# Designing an antibody Fv against ribosomal protein bS6

This site on small ribosomal subunit protein bS6 mixes hydrophobic and aromatic side chains with arginines, lysines and histidines, spread over strands, a loop and a helix. A binder has to cover the greasy parts without stranding polar groups away from water. All structures and binding outcomes here were predicted by computation, and none came from an assay.

Target sequence: MAERRRYETTLIINAALEDQEIDAVVSKVTKYIEDNGGEVENIKNAGRRRLAYPINKKYNGCYVHIQFLASSEFQTIYNKFLILEDTILRHLNLDLPDAMIEYRKQRDLEAGKVSTEKVEEKS

Starting Fv: VH: QVQLKESGPGLVAPSQSLSITCTVSGFLLSDYVVHWVRQPPGKGLEWLGMMTESDYTLYNSALKSRLSISKDNSKSQVFLKMNSLQTDDTAMYYCASESQNVFYGMYYWGQGTSVTVSS VL: DIVMTQSPSSLAMSVGQKVTMNCKSSQSVPDIFDYMHYLAWYQQKPGQSPKLLIYFASIRASGVPDRFIGSGSGTDFTLTISSVEAEDLADYFCQQLDSEGVTFGGGTKVEIK

Numbering is sequential along each chain, not an antibody scheme. Binder residues are marked heavy or light, and unmarked residues belong to the target. In each round a script edited the best design so far, and the result was compared with that design.

## Light-chain loops and the target's Tyr53 loop

Round 1 made light p.Tyr35Trp, and predicted affinity rose. In CDR-L1, the tyrosine had rested against Arg107 of the helix. Tryptophan kept that contact and added Arg104 and the strand residue His65, although a backbone hydrogen bond from light Ile32 to Arg49 was lost. The larger ring probably bridged helix and sheet better. The edit was carried forward.

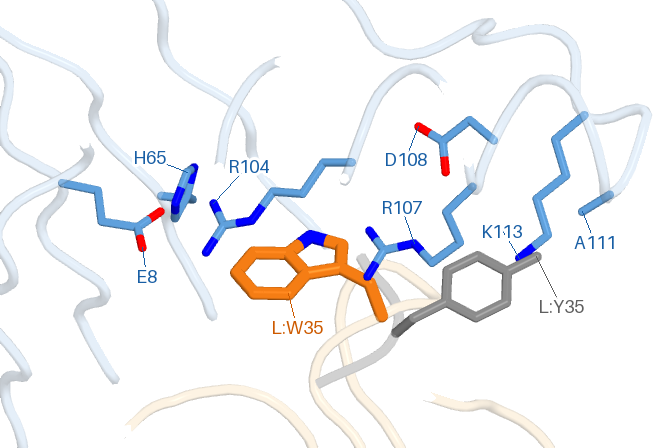
Light p.Tyr35Trp, with the old side chain in gray, the new in orange, and target residues including His65, Arg104 and Arg107 in blue. Here and below, any dashes link polar atoms that lie close in one sampled model; the text follows the consensus of the predictions, so the two can differ.

Round 2, light p.Leu97Thr, was predicted to be strongly deleterious and was discarded. This CDR-L3 leucine had covered Ala52 and Tyr53, whereas threonine reached only Tyr53. Losses elsewhere included the hydrogen bond from heavy Tyr104 to Tyr63, so the shorter, more polar residue may have unsettled its neighbors.

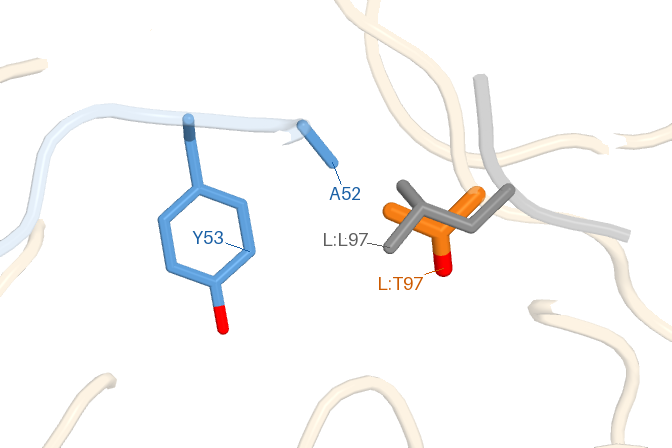
Light p.Leu97Thr beside Ala52 and Tyr53.

Round 3 combined heavy p.Glu98Asp + light p.Leu97Thr, and the modelled interaction got far weaker. Both original residues had held Tyr53, the glutamate with a hydrogen bond. The variant could not be placed reliably on the target, leaving no new contacts to interpret, and was dropped.

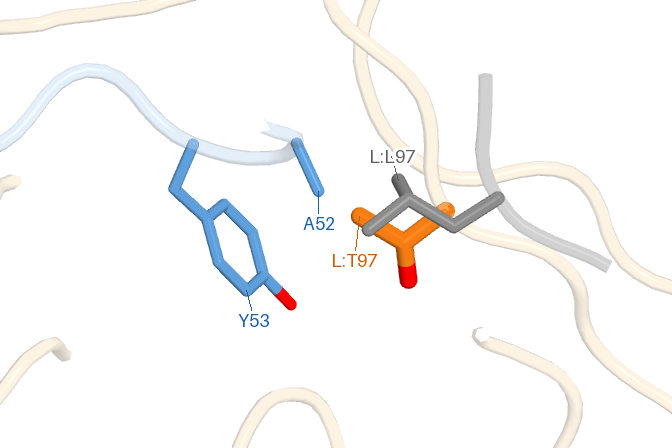
The light p.Leu97Thr edit of this pair, with Ala52 and Tyr53.

In round 4, light p.Ser99Glu was predicted to be neutral and was not kept. Serine had only grazed Ala52, while glutamate lay against Arg50 and formed a salt bridge. The cost of taking both charges partly out of water may have offset their attraction.

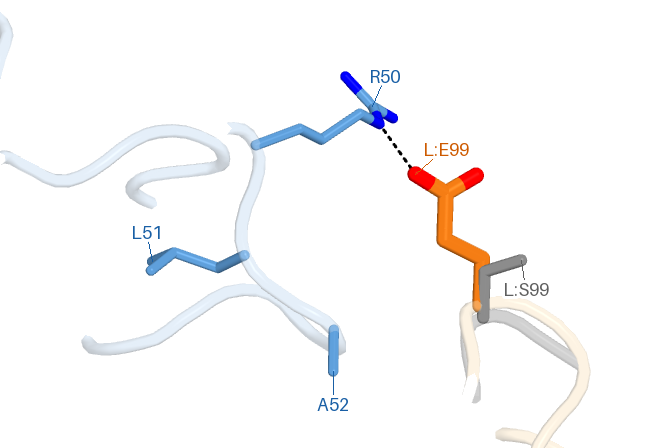
Light p.Ser99Glu near Arg50, Leu51 and Ala52.

Round 5 tried heavy p.Glu98Asp alone, which was computed to be unfavorable. The CDR-H3 glutamate's hydrogen bond to Tyr53 disappeared, and aspartate, one methylene shorter, hardly reached the ring. New contacts elsewhere in the loop apparently did not compensate, and glutamate stayed.

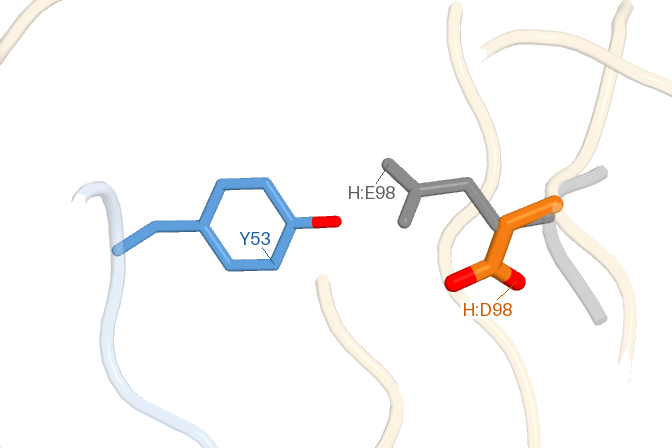
Heavy p.Glu98Asp next to Tyr53.

## CDR-L1 and the heavy-chain flank

Round 6 paired heavy p.Tyr56Ala + light p.Phe33Trp, and predicted affinity fell sharply. Alanine gave up most of the tyrosine's contact with Tyr53 and Pro54. Tryptophan kept Lys44 and His65 but lost Ala46, Tyr63 and Val64, suggesting a poorer fit on the sheet. Either edit could have been responsible, and neither was kept.

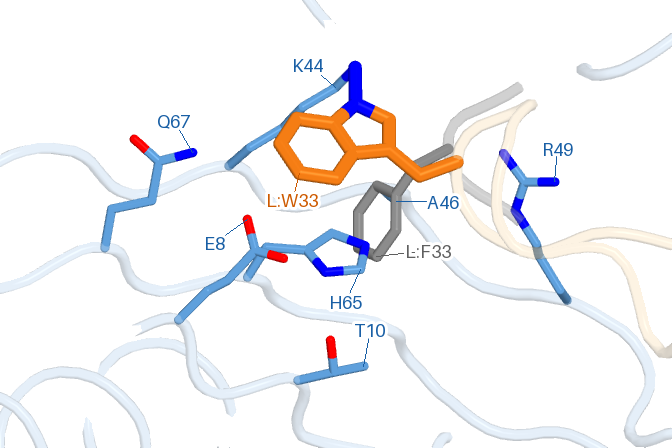
Light p.Phe33Trp among target residues including Lys44, Ala46 and His65.

Round 7, light p.Tyr38Phe + light p.Ser99Glu, was predicted to be beneficial, and both edits were carried forward. Phenylalanine stayed against Ala52 but lost the hydrogen bond to Tyr63, while glutamate again paired with Arg50. Since the glutamate alone had been neutral, the gain pointed to removal of the hydroxyl, by itself or in combination. Tyr63 had another partner in heavy Tyr104, so the hydroxyl may not have repaid its burial.

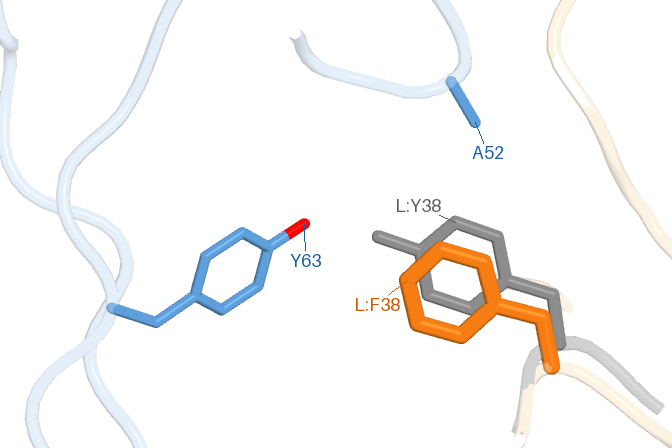
Light p.Tyr38Phe with Ala52 and Tyr63.

Round 8 made heavy p.Leu28Ser + light p.Asp31Glu, and the modelled interaction got stronger. Heavy position 28 had no lasting target contact before or after, and light position 31 kept its backbone hydrogen bond to Arg49, so local contacts did not explain the gain. At the helix, light Ser58 gained Met100 and light Ser73 bonded to Arg107, although light Asp34 came near the similarly charged Asp108. Both edits were kept.

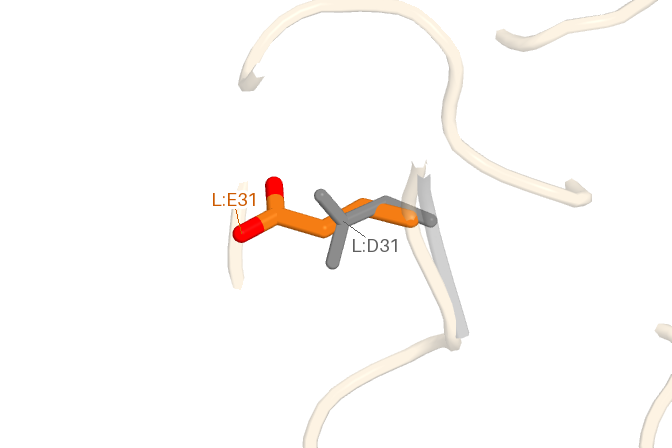
Light p.Asp31Glu, with no target residue close enough to draw.

## Heavy-chain loops, the sheet and the helix

In round 9, heavy p.Ser54Arg + heavy p.Val102Phe left predicted affinity about level. Arginine kept the serine's contact with Lys57 and added a hydrogen bond to Asn56, perhaps at the cost of ordering a flexible side chain. Neither residue at heavy position 102 engaged the target consistently. The pair was set aside.

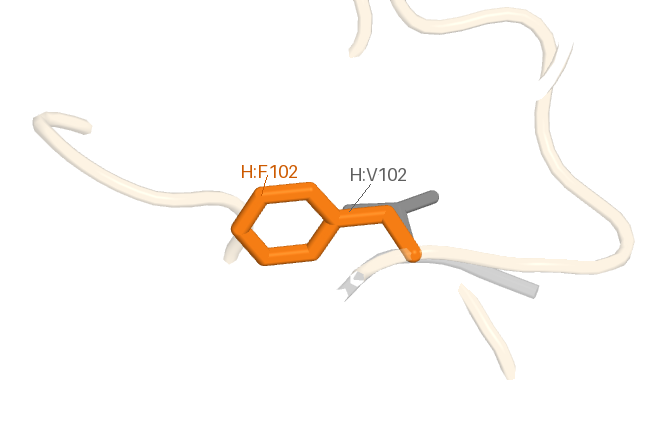
Heavy p.Val102Phe, with no target residue within drawing distance.

Round 10, heavy p.Phe103Tyr + light p.Phe56Ser, was expected to hurt binding and was dropped. Tyrosine kept Ile12, Arg90 and Leu92 and added contacts, including a hydrogen bond to the Thr10 backbone. Serine lost the light-chain ring's hold on Leu92. Uncovering that leucine or burying the new hydroxyl could each have been costly.

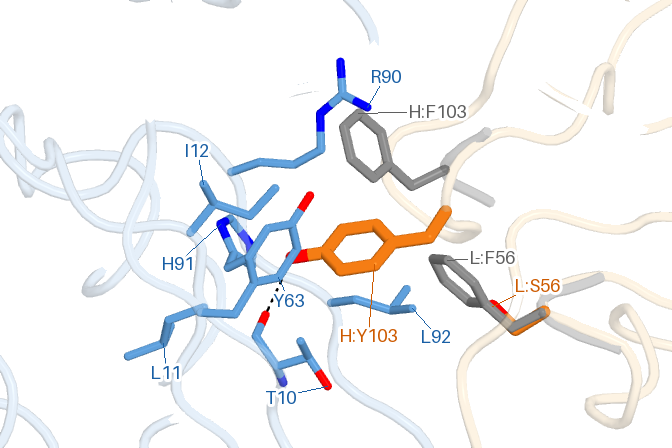
Heavy p.Phe103Tyr + light p.Phe56Ser around Thr10, Ile12, Arg90 and Leu92.

Round 11 tried heavy p.Ser54Asp + light p.Trp35Tyr, which was computed to be unfavorable. Aspartate exchanged packing against Lys57 for hydrogen bonds to the Asn56 and Lys57 backbone. Tyrosine kept His65 and Arg104, bonded to the former, and added Tyr103 and Arg107. These added contacts did not explain the decline. A preference for tryptophan would agree with round 1, but the edits were not separated here. Neither was retained.

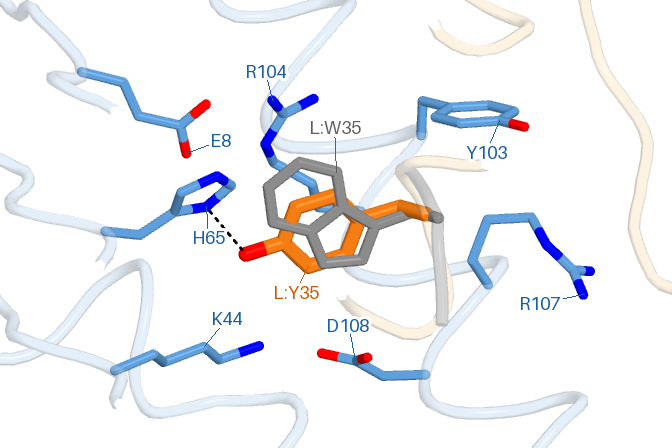
Light p.Trp35Tyr near His65, Tyr103, Arg104 and Arg107.

## CDR-L3 against Arg50 to Tyr53

Round 12 repeated light p.Leu97Thr, this time with a neutral prediction, and leucine stayed. Threonine only brushed Ala52 and Tyr53, and heavy Tyr104 again lost its bond to Tyr63. However, heavy Asn101 and heavy Tyr104 gained hydrogen bonds to the backbone of Asn93 and Ala52, respectively. These may have compensated, and the contrast with round 2 suggested that the edit's cost depended on the surrounding sequence.

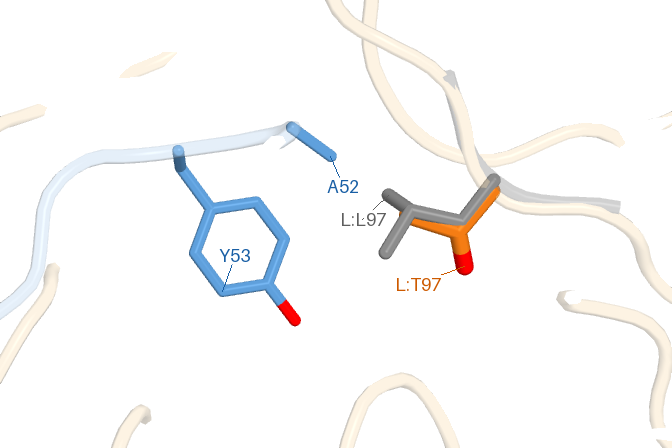
Light p.Leu97Thr shown with Ala52 and Tyr53.

In round 13, light p.Glu99Asp left the modelled interaction essentially unchanged and was not adopted. Aspartate lost the salt bridge to Arg50 and merely skimmed Ala52. As in round 4, that ion pair appeared to contribute little.

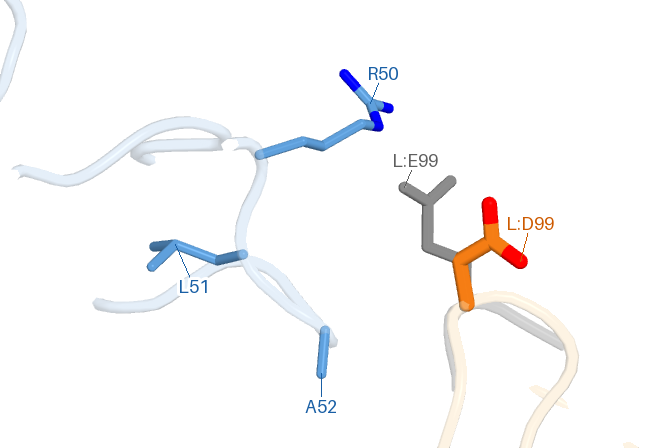
Light p.Glu99Asp beside Arg50, Leu51 and Ala52.

## CDR-H3 and CDR-L1 across the site

Round 14 made heavy p.Gln100Glu + light p.Met36Gly, and predicted affinity fell steeply. Glutamine had hydrogen-bonded to both the backbone and side chain of His91, while glutamate, which lacks the amide donor, made only glancing contacts. Glycine removed the methionine's contact with Thr10 and may have loosened CDR-L1. The effects could not be separated, and both edits were discarded.

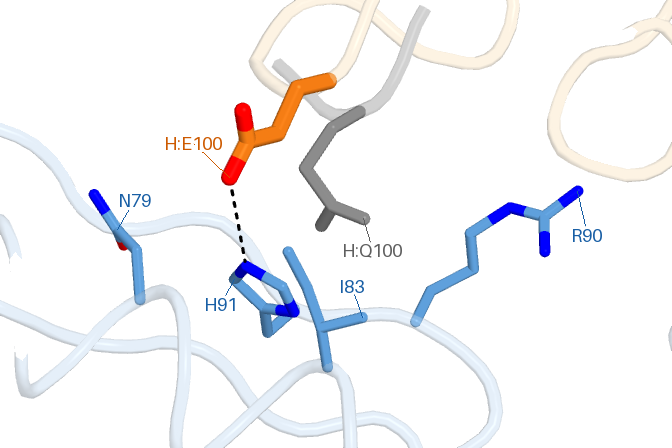
Heavy p.Gln100Glu with Asn79, Ile83, Arg90 and His91.

Round 15, heavy p.Gln100Arg + light p.Asp34Asn, was predicted to be neutral and was not kept. Arginine also lost the His91 bonds. Asparagine replaced the like-charge approach to Asp108 with a hydrogen bond and settled against Arg107 and Ala111. A loss and a gain may have cancelled, or neither may have mattered much.

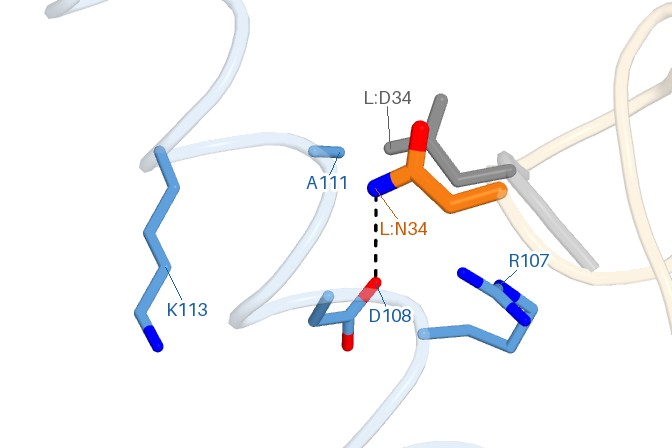
Light p.Asp34Asn near Arg107, Asp108 and Ala111.

Round 16 combined heavy p.Phe103Ile + light p.Phe33Tyr, which was computed to be highly unfavorable. Isoleucine kept Arg90 but lost Ile12 and Leu92. Tyrosine lost Ala46, Tyr63 and Val64, just as tryptophan had in round 6. Both patches seemed less well filled, though neither edit was tested alone. The pair was dropped.

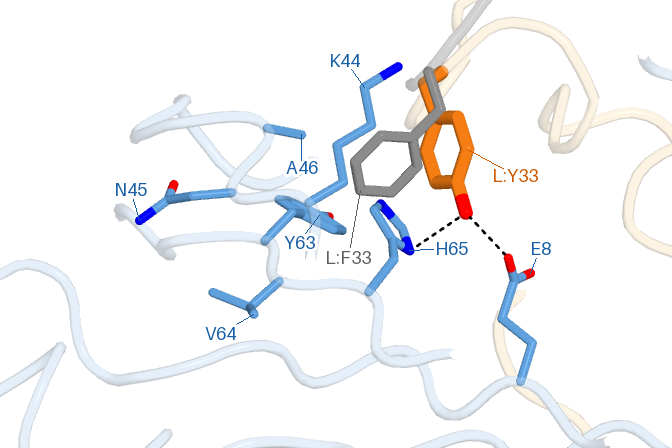
Light p.Phe33Tyr among Lys44, Ala46, Tyr63, Val64 and His65.

## The whole interface

The best design overall came from round 8, with predicted affinity far above that of the start. It carried heavy p.Leu28Ser + light p.Asp31Glu + light p.Tyr35Trp + light p.Tyr38Phe + light p.Ser99Glu.

Final Fv: VH: QVQLKESGPGLVAPSQSLSITCTVSGFSLSDYVVHWVRQPPGKGLEWLGMMTESDYTLYNSALKSRLSISKDNSKSQVFLKMNSLQTDDTAMYYCASESQNVFYGMYYWGQGTSVTVSS VL: DIVMTQSPSSLAMSVGQKVTMNCKSSQSVPEIFDWMHFLAWYQQKPGQSPKLLIYFASIRASGVPDRFIGSGSGTDFTLTISSVEAEDLADYFCQQLDEEGVTFGGGTKVEIK

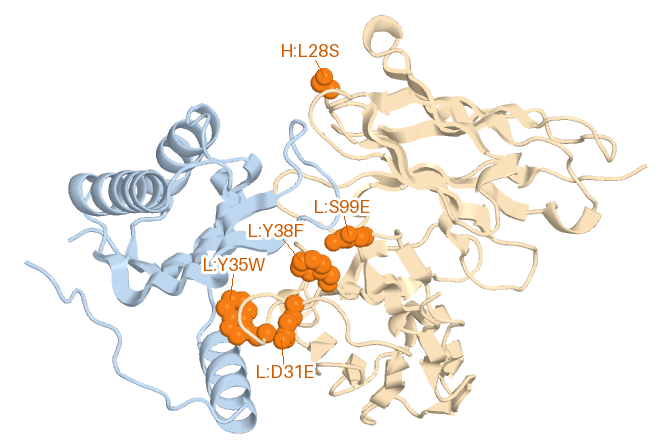
The final complex, with the target in pale blue, the binder in pale orange and side chains that differ from the start as orange spheres.

The predictions favored closely fitted aromatic side chains, with the clearest support for light Trp35 between His65 and the helix and for hydroxyl-free light Phe38 against Ala52. At Tyr53, they favored a side chain long enough to hydrogen-bond, heavy Glu98, with hydrophobic light Leu97 as the safer neighbor. Paired edits gave less direct support for keeping phenylalanine at light 33, light 56 and heavy 103 on the sheet, heavy Tyr56 on the loop, the amide of heavy Gln100 at His91, and light Met36 against Thr10.

On balance, the predictions argued against shrinking these residues or adding bulk or a hydroxyl to light Phe33. Extra polar contacts around Arg50 and Asn56 brought no clear predicted benefit, so the models favored preserving nonpolar fit over adding salt bridges or hydrogen bonds there.